Mutating a minibinder against an anti-sigma factor antagonist

The target is an anti-sigma factor antagonist, with the sequence: MLAPTHDDSDNKNQQFPTPDNPVEGNVVHLTGILDVRSVGDVRQTLNRVIDSSDGDVIVDLEEVDAVDASGLGLLVAAHRRTQILGRQLVLWHPVPSVVRILAVTRLHRILHVERNPLPISA

The starting binder is: SDDDDDEELVERFEREFARVAERLLRPARSGDADSERALRRLLRQLISIMRRFARAVDRRRRRRRRR

Structure prediction before any mutation:
Amino acid sequence: MLAPTHDDSDNKNQQFPTPDNPVEGNVVHLTGILDVRSVGDVRQTLNRVIDSSDGDVIVDLEEVDAVDASGLGLLVAAHRRTQILGRQLVLWHPVPSVVRILAVTRLHRILHVERNPLPISA
Amino acid sequence: SDDDDDEELVERFEREFARVAERLLRPARSGDADSERALRRLLRQLISIMRRFARAVDRRRRRRRRR
């Protein structure tokens, strides 16, 4: 039964907004696969968070299953942009496969990763 | 529109970065000095790409912050 809820405060959110990139102040919750198909939407979300907050920007990777080279580019671009503003981008709770990709590319030396107690922490 | 220009800069960086990062993610002939040297070369390329991007972003940021 589709009761039409009238007003929606969503302005022109991206696309029939799924909560794929929910935002809580300075925290961006990502899901799924971070690749060429998703980086555009994620970039727009990060821009919004950067504009609307002042502290560190936290990217929650707990529900991100995979990151490819395009996703890495997105994360590094965001890192550089926040760094220039004197702020920090924090990668929160990456799953082991993502941690391994960061280690293989040596990006774990550049990006700030907040680890929980993972058995493969470097 | 200013955001559109920044977005184009970011997308170009992402493509350049991905092209090099993809080579880092491929299985390579491992275990020898040639493989380690190739890895360092790719990492230096990533660093160079990142530095050019940071400079470009900083220049655009300065123009937008004219007070």
């Amino acid at each position: 039964m589709l009761a039409p809820t009238h007003d929606d405060s969503d302005n022109k959110n991206q696309q029939f907004p799924t909560p794929d990139n929910p935002v809580e102040g300075n925290v961006v919750h990502l899901t799924g696969i971070l690749d060429v198909r998703s980086v555009g939407d994620v970039r727009q979300t990060l821009n919004r968070v950067i504009d609307s907050s002042d502290g560190d920007v936290i990217v929650d990777l707990e529900e991100v299953d995979a990151v490819d080279a395009s996703g890495l580019g997105l994360l590094v671009a965001a890192h550089r942009r926040t760094q220039i503003l004197g702020r920090q981008l924090v990668l929160w709770h990456p799953v082991p496969s993502v941690v391994r990709i960061l280690a293989v590319t040596r990006l774990h030396r550049i990006l700030h990763v907040e680890r929980n107690p993972l058995p493969i922490s470097a | 529109s200013d955001d559109d220009d920044d977005e184009e800069l970011v997308e170009r960086f992402e493509r350049e970065f991905a092209r090099v990062a993809e080579r880092l993610l491929r299985p390579a002939r491992s275990g020898d000095a040639d493989s380690e040297r190739a890895l360092r070369r790719l990492l230096r390329q990533l660093i160079s790409i990142m530095r050019r991007f940071a400079r470009a972003v900083d220049r655009r940021r300065r123009r937008r912050r004219r007070r």

Every structure and binding effect described here comes from prediction, not from a laboratory test.

Problem: Would ordering E7Y+F17Y+L39Y give me a better binder than the starting design?

Solution: No, it is predicted to be worse, and it has no reliable docked position. In the starting design, Phe17 on the first helix rests against the target's Leu72, Gly73, Val76 and Leu107, while Glu7 and Leu39 only graze the target. Tyrosine may bring an unwelcome hydroxyl into that greasy patch, though the three mutations cannot be separated.

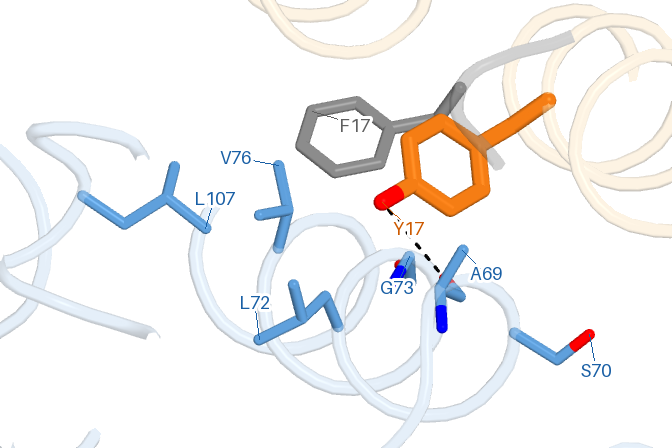
F17Y near the target's Leu72, Gly73, Val76 and Leu107, with the old side chain gray, the new one orange and target residues blue. The close-ups each come from a single predicted structure, whose polar contacts are dashed; the text goes by what most predictions agree on, which may be fewer bonds.

Problem: Is E7K+E14K+E22Q+F53Y something I'd regret ordering?

Solution: Probably; predicted binding gets worse, with no dependable placement. The binder's Glu14 forms a salt bridge with the target's Arg43, so lysine would plausibly turn attraction into repulsion. The mutant also adds a hydroxyl to Phe53, which lies against the target's Ala77, Arg80 and Arg81. Both other glutamates are peripheral.

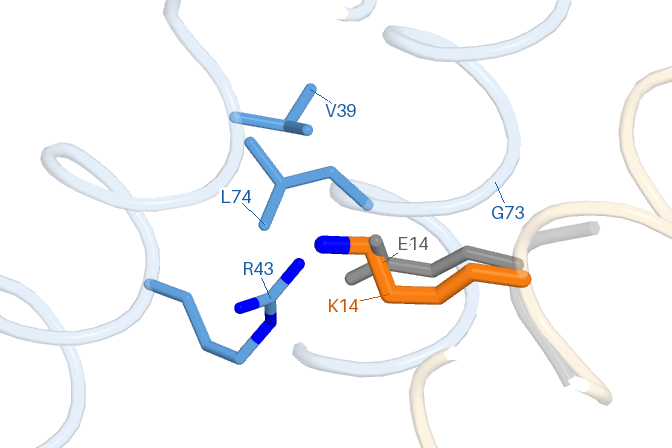
E14K, overlaid on the earlier pose, near the target's Arg43, Gly73 and Leu74.

Problem: Does F13L+L25H compromise binding?

Solution: Yes, predicted binding is compromised, and the complex becomes uncertain. The binder's Phe13 covers the target's Val76 and Ala77, and its Leu25 meets Ala69, Val104 and Thr105. A smaller side chain at the first site and a more polar one at the second could each weaken nonpolar contact.

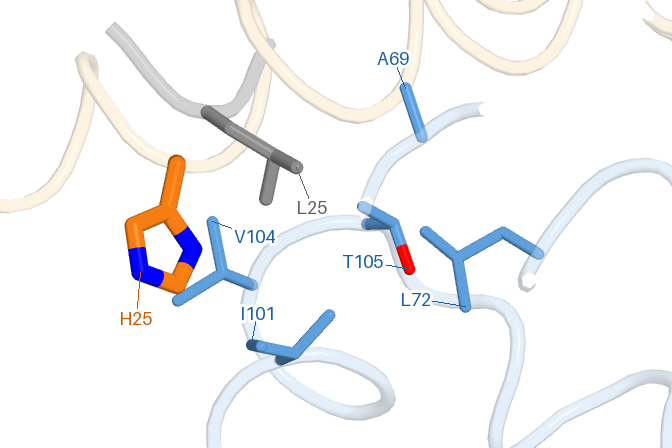
L25H, overlaid on the earlier pose, near the target's Ala69, Val104 and Thr105.

Problem: Is E7Y+L24K+L43A a poorer binder than the working design?

Solution: Yes, it is computed to be poorer, without a settled position. The binder's Leu24 leans on the target's Thr105, and Leu43, on the second helix, meets the target's loop residue Arg106. Lysine adds charge at one contact and alanine is probably too short for the other; Glu7 has little contact to lose.

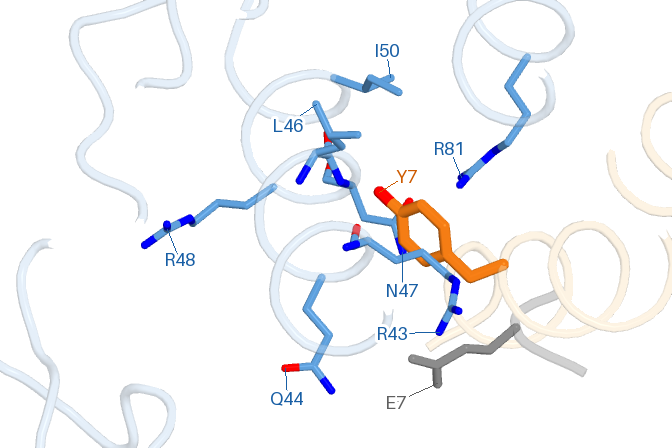
E7Y, overlaid on the earlier pose, near the target's Arg43 and Gln44.

Problem: Should F13L+F17W+A54V be avoided?

Solution: Yes, predicted binding drops, and no trustworthy complex emerges. Both binder phenylalanines press on the target helix around Val76, so shrinking one and enlarging the other may spoil a close fit. The binder's Ala54 only brushes the target's Arg80 and Ile84.

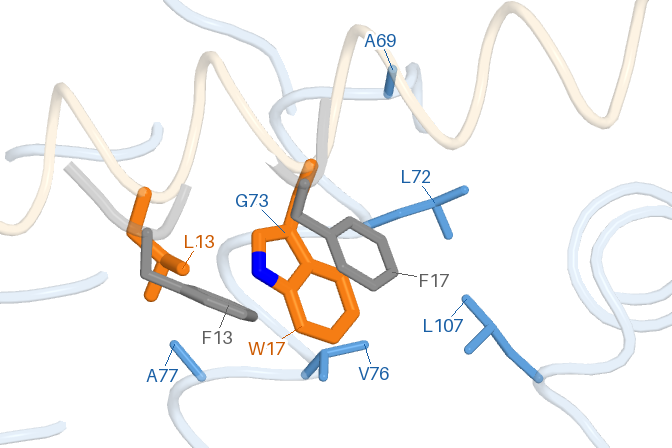
F17W and F13L, overlaid on the earlier pose, near the target's Leu72, Gly73, Val76 and Ala77.

Problem: After E7K+E22Q+L25M, does binding go down?

Solution: Yes, it is expected to go down, and the docking is unreliable. The binder's Glu7 skims the target's Arg43 and Gln44, and its Glu22 skims Ala69. Losing negative charge near an arginine might matter, as might trading branched Leu25 for flexible methionine, but the contacts single out no cause.

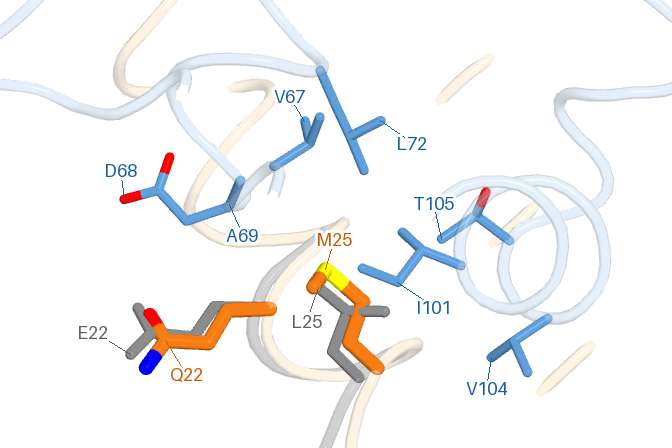
L25M and E22Q near the target's Ala69, Val104 and Thr105.

Problem: Would ordering V10S+L43R give me a better binder than I have now?

Solution: Yes, a far better one by prediction, and it becomes the working design. Ser10 gives up valine's contact with the target's Arg43. The binder's new Arg43 keeps leucine's contact with the target's Arg106 and adds a hydrogen bond to the backbone of Val104. That bond may outweigh the nearby like charges, although neither mutation is tried alone. Elsewhere, the binder's Met50 gains the target's Leu107, and its Leu25 leaves Thr105.

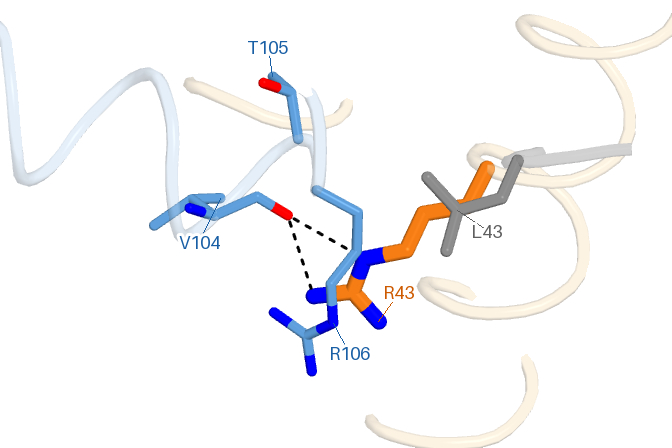
L43R near the target's Val104, Thr105 and Arg106.

Problem: Would I regret ordering L24W+L25F+R43I?

Solution: Probably; predicted binding gets far worse, with no credible placement. Isoleucine's side chain cannot make the hydrogen bond to the target's Val104. Two bulky rings may also crowd the spot where the binder's leucines meet the target's Thr105, Ala69 and Ile101.

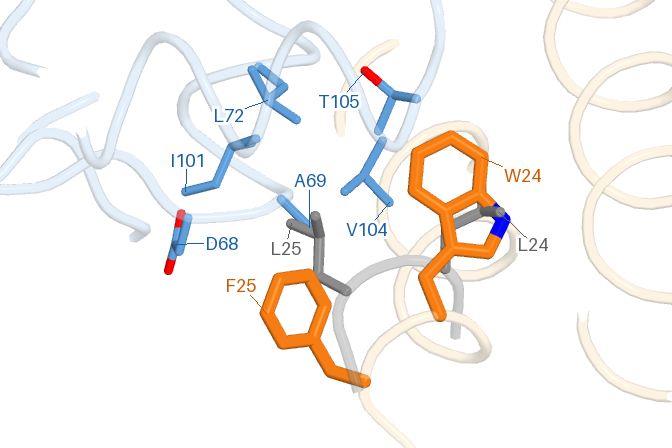
L25F and L24W, overlaid on the earlier pose, near the target's Ala69, Ile101 and Thr105.

Problem: Tell me if E7D+F13K compromises binding.

Solution: Yes, severely in the prediction, which leaves the complex unresolved. E7D merely shortens a peripheral acid. F13K is the likelier cause, since it replaces a ring lying over the target's Gly73, Val76 and Ala77 with a charged chain.

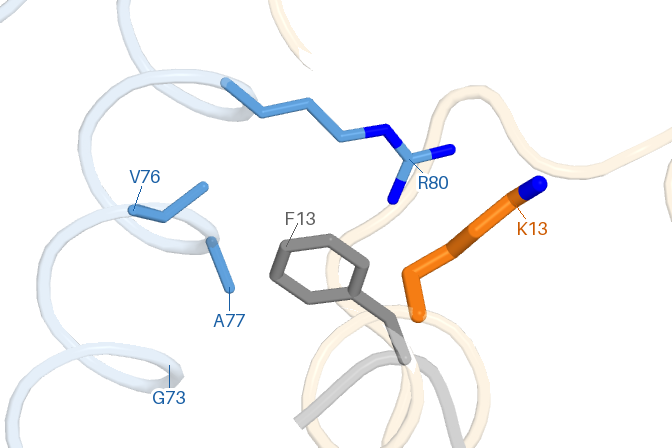
F13K near the target's Gly73, Val76, Ala77 and Arg80.

Problem: Is A54L+V57L a poorer binder than the working design?

Solution: No, it is predicted to be better, and both mutations are kept. The old second-helix side chains hardly reach the target. Now Leu54 sits against the target's Arg80 and Ile84, and Leu57 against Arg80 and Arg81. An arginine's hydrocarbon stem offers nonpolar surface, which the longer leucines seem able to use.

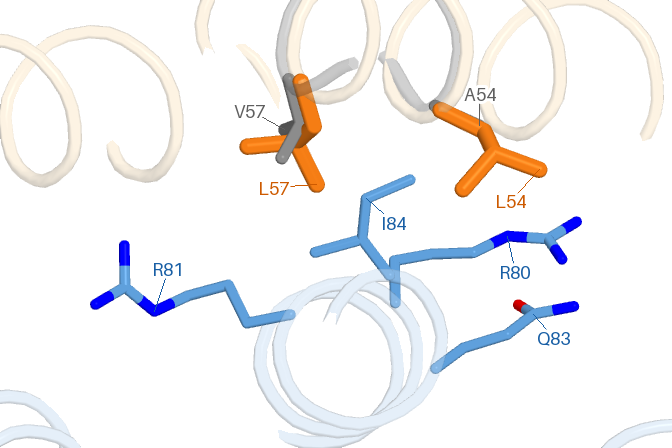
A54L and V57L near the target's Arg80, Arg81 and Ile84.

Problem: Should D6I+E11L+S30E+D58L be avoided?

Solution: No, it boosts predicted binding and becomes the working design. Leu11 loses glutamate's salt bridge but still touches the target's Arg43. Leu58 replaces an acid against the target's Ile84, plausibly a better match for that nonpolar residue. Ile6 and Glu30 make no lasting contact. The binder's Leu57 also gains Ile84, and its Met50 gains a backbone hydrogen bond with the target's Arg80, so credit is hard to assign.

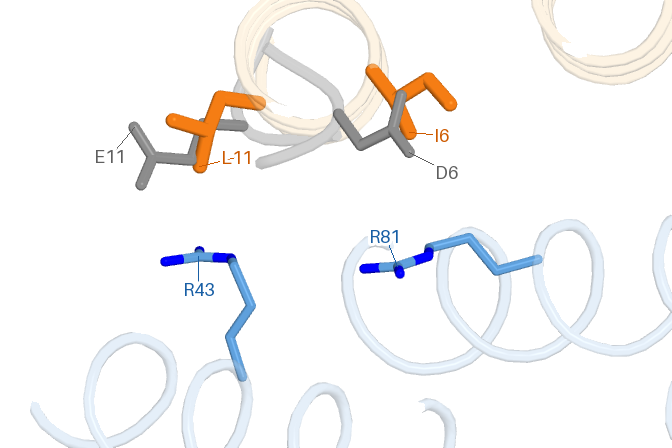
E11L and D6I near the target's Arg43 and Arg81.

Problem: With L46M+F53D+L54Q+R61S, does binding fall?

Solution: Yes, it falls sharply in the prediction. Asp53 makes a backbone hydrogen bond with the target's Arg80 but loses phenylalanine's packing there and on Ala77. Ser61 loses arginine's contact and hydrogen bond with the target's Ile84. Gln54 still meets Arg80, and position 46 still just grazes Thr105. The binder's Phe13 gains the target's Arg80, while its Ala18 and Met50 lose Ala69 and Leu107, respectively. One new polar bond apparently cannot repay so much lost contact.

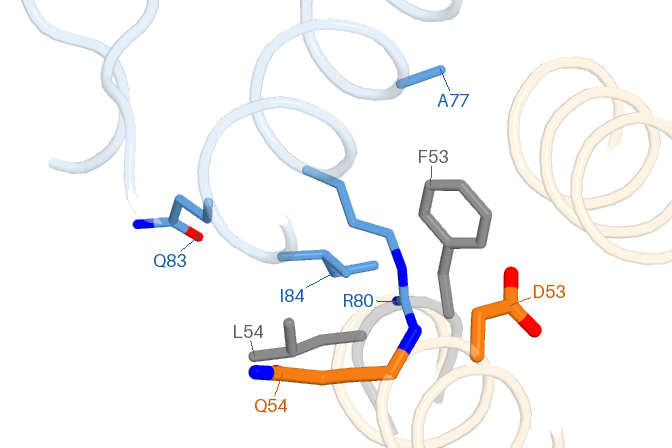
L54Q and F53D near the target's Ala77, Arg80 and Ile84.

Problem: Would ordering L46K+L57F get me a better binder?

Solution: No, a far worse one is predicted, with no firm docking. The binder's Leu57 fits against the target's Arg80 and Ile84, where a rigid ring may be too large. Leu46 scarcely touches the target's Thr105, so any harm from lysine could be indirect.

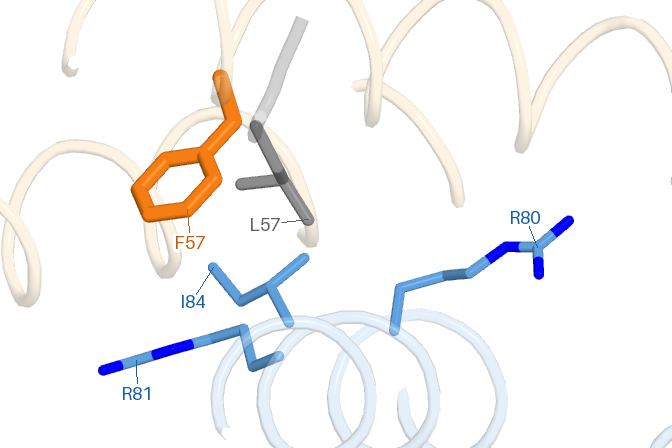
L57F, overlaid on the earlier pose, near the target's Arg80, Arg81 and Ile84.

Problem: Is L11F+E14Q+R43Q+L54D an order I'd regret?

Solution: Probably; computed binding is much worse, and the placement is doubtful. Gln14 cannot form the salt bridge with the target's Arg43, and Phe11 adds bulk beside it. The binder's Gln43 may fall short of the target's Val104 backbone, and Asp54 removes leucine's nonpolar cover from the target's Arg80. Any of these could contribute.

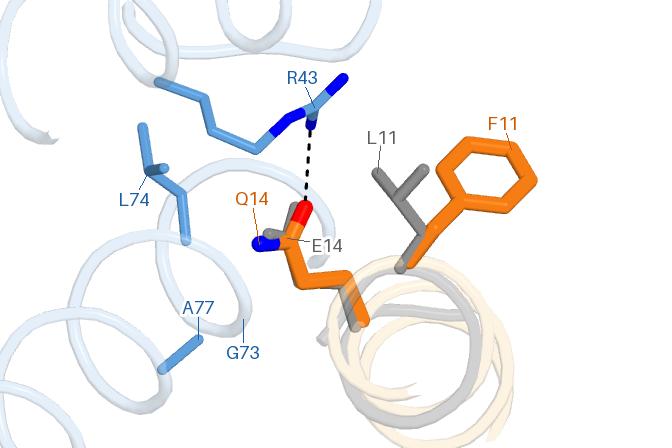
E14Q and L11F near the target's Arg43, Gly73, Leu74 and Ala77.

Problem: Does A18G+P27V+R60V compromise binding?

Solution: It doesn't; it strengthens predicted binding, and all three mutations carry forward. Gly18 retains little of alanine's contact with the target's Ala69, and positions 27 and 60 have no steady contact before or after. The contacts do not explain the gain, though removing proline might regularize the first helix.

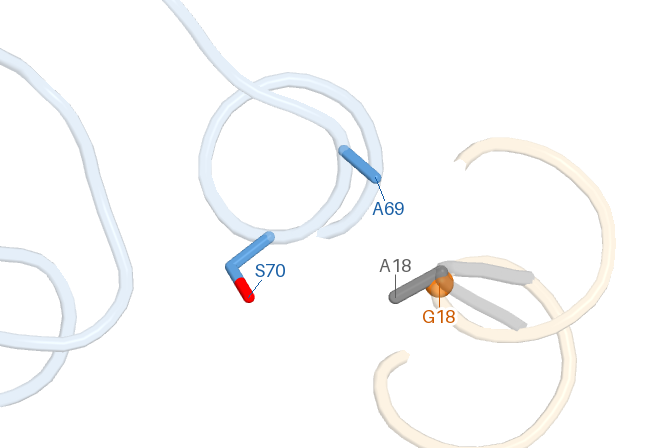
A18G near the target's Ala69 and Ser70.

Problem: Is E14R+E22Q+L24F+L25P a poorer binder than the working design?

Solution: Yes, far poorer by prediction, with no convincing complex. Arg14 would face the target's Arg43 with a like charge. Proline could kink the helix where the binder's Leu25 meets the target's Ile101, and Phe24 may crowd the target's Val104 and Thr105. Glu22 has only a marginal contact to lose.

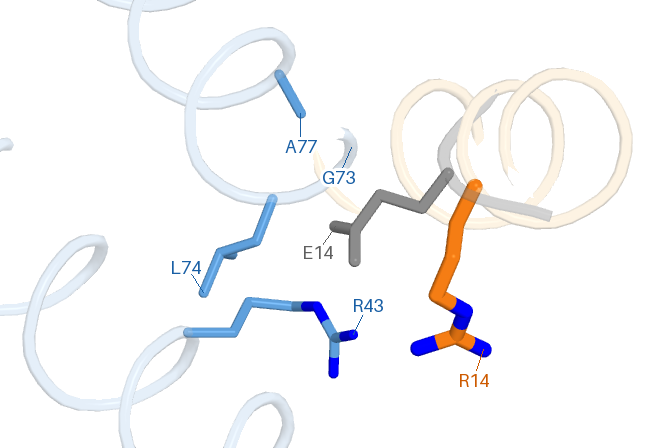
E14R, overlaid on the earlier pose, near the target's Arg43, Gly73, Leu74 and Ala77.

Problem: Should D5E+R59A be avoided?

Solution: Not necessarily; it is predicted to be about neutral, so the working design stays. Neither position holds on to the target before or after, which fits the result.

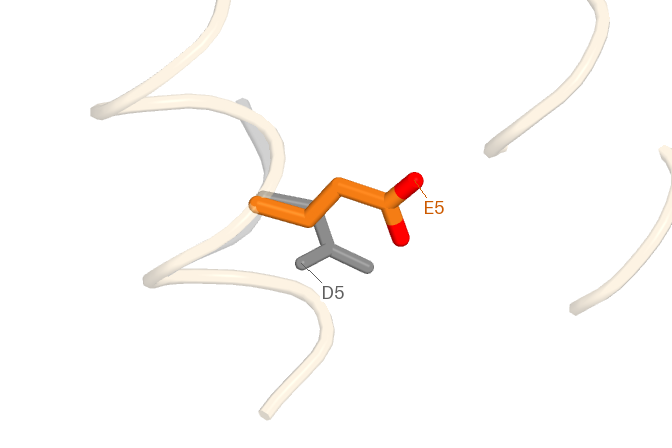
D5E, with no target residue close enough to be drawn.

The best design combines V10S+L43R, A54L+V57L, D6I+E11L+S30E+D58L and A18G+P27V+R60V. It is predicted to bind far better than the start, with a confidently modelled interface. Its sequence is: SDDDDIEELSLRFEREFGRVAERLLRVAREGDADSERALRRLRRQLISIMRRFLRALLRVRRRRRRR

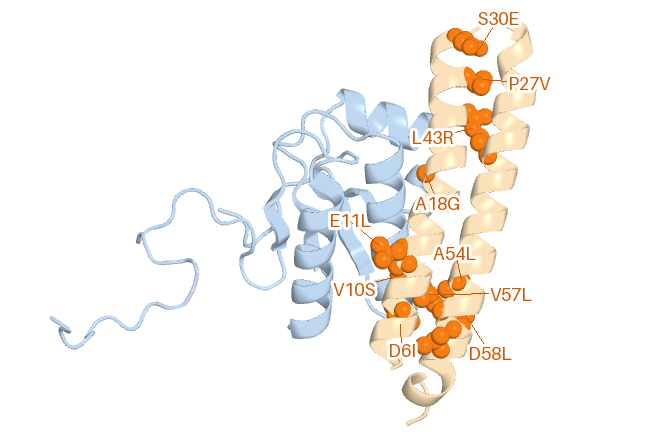
The final complex, with the target pale blue, the binder pale orange and side chains that differ from the start as orange spheres.

The predictions favor a largely nonpolar face with a few polar anchors, though every mutant changes several positions at once. On the binder's first helix, they favor Phe13 and Phe17 over the target's Leu72 to Ala77 stretch, Leu24 and Leu25 against its Ile101, Val104 and Thr105, and Leu11 and an acidic Glu14 beside its Arg43. On the second, they favor arginine at 43 to reach the target's Val104 backbone, Met50 against its Val76, Leu107 and Ile110, and Phe53 against its Ala77 and Arg80. Leucines at 54, 57 and 58, together with Arg61, cover the target's Arg80 and Ile84.

The predictions disfavor mutants that remove the acid at binder position 14 or the arginine at 43, alter the three phenylalanines, put larger rings at 24, 25 or 57, or make 54 polar.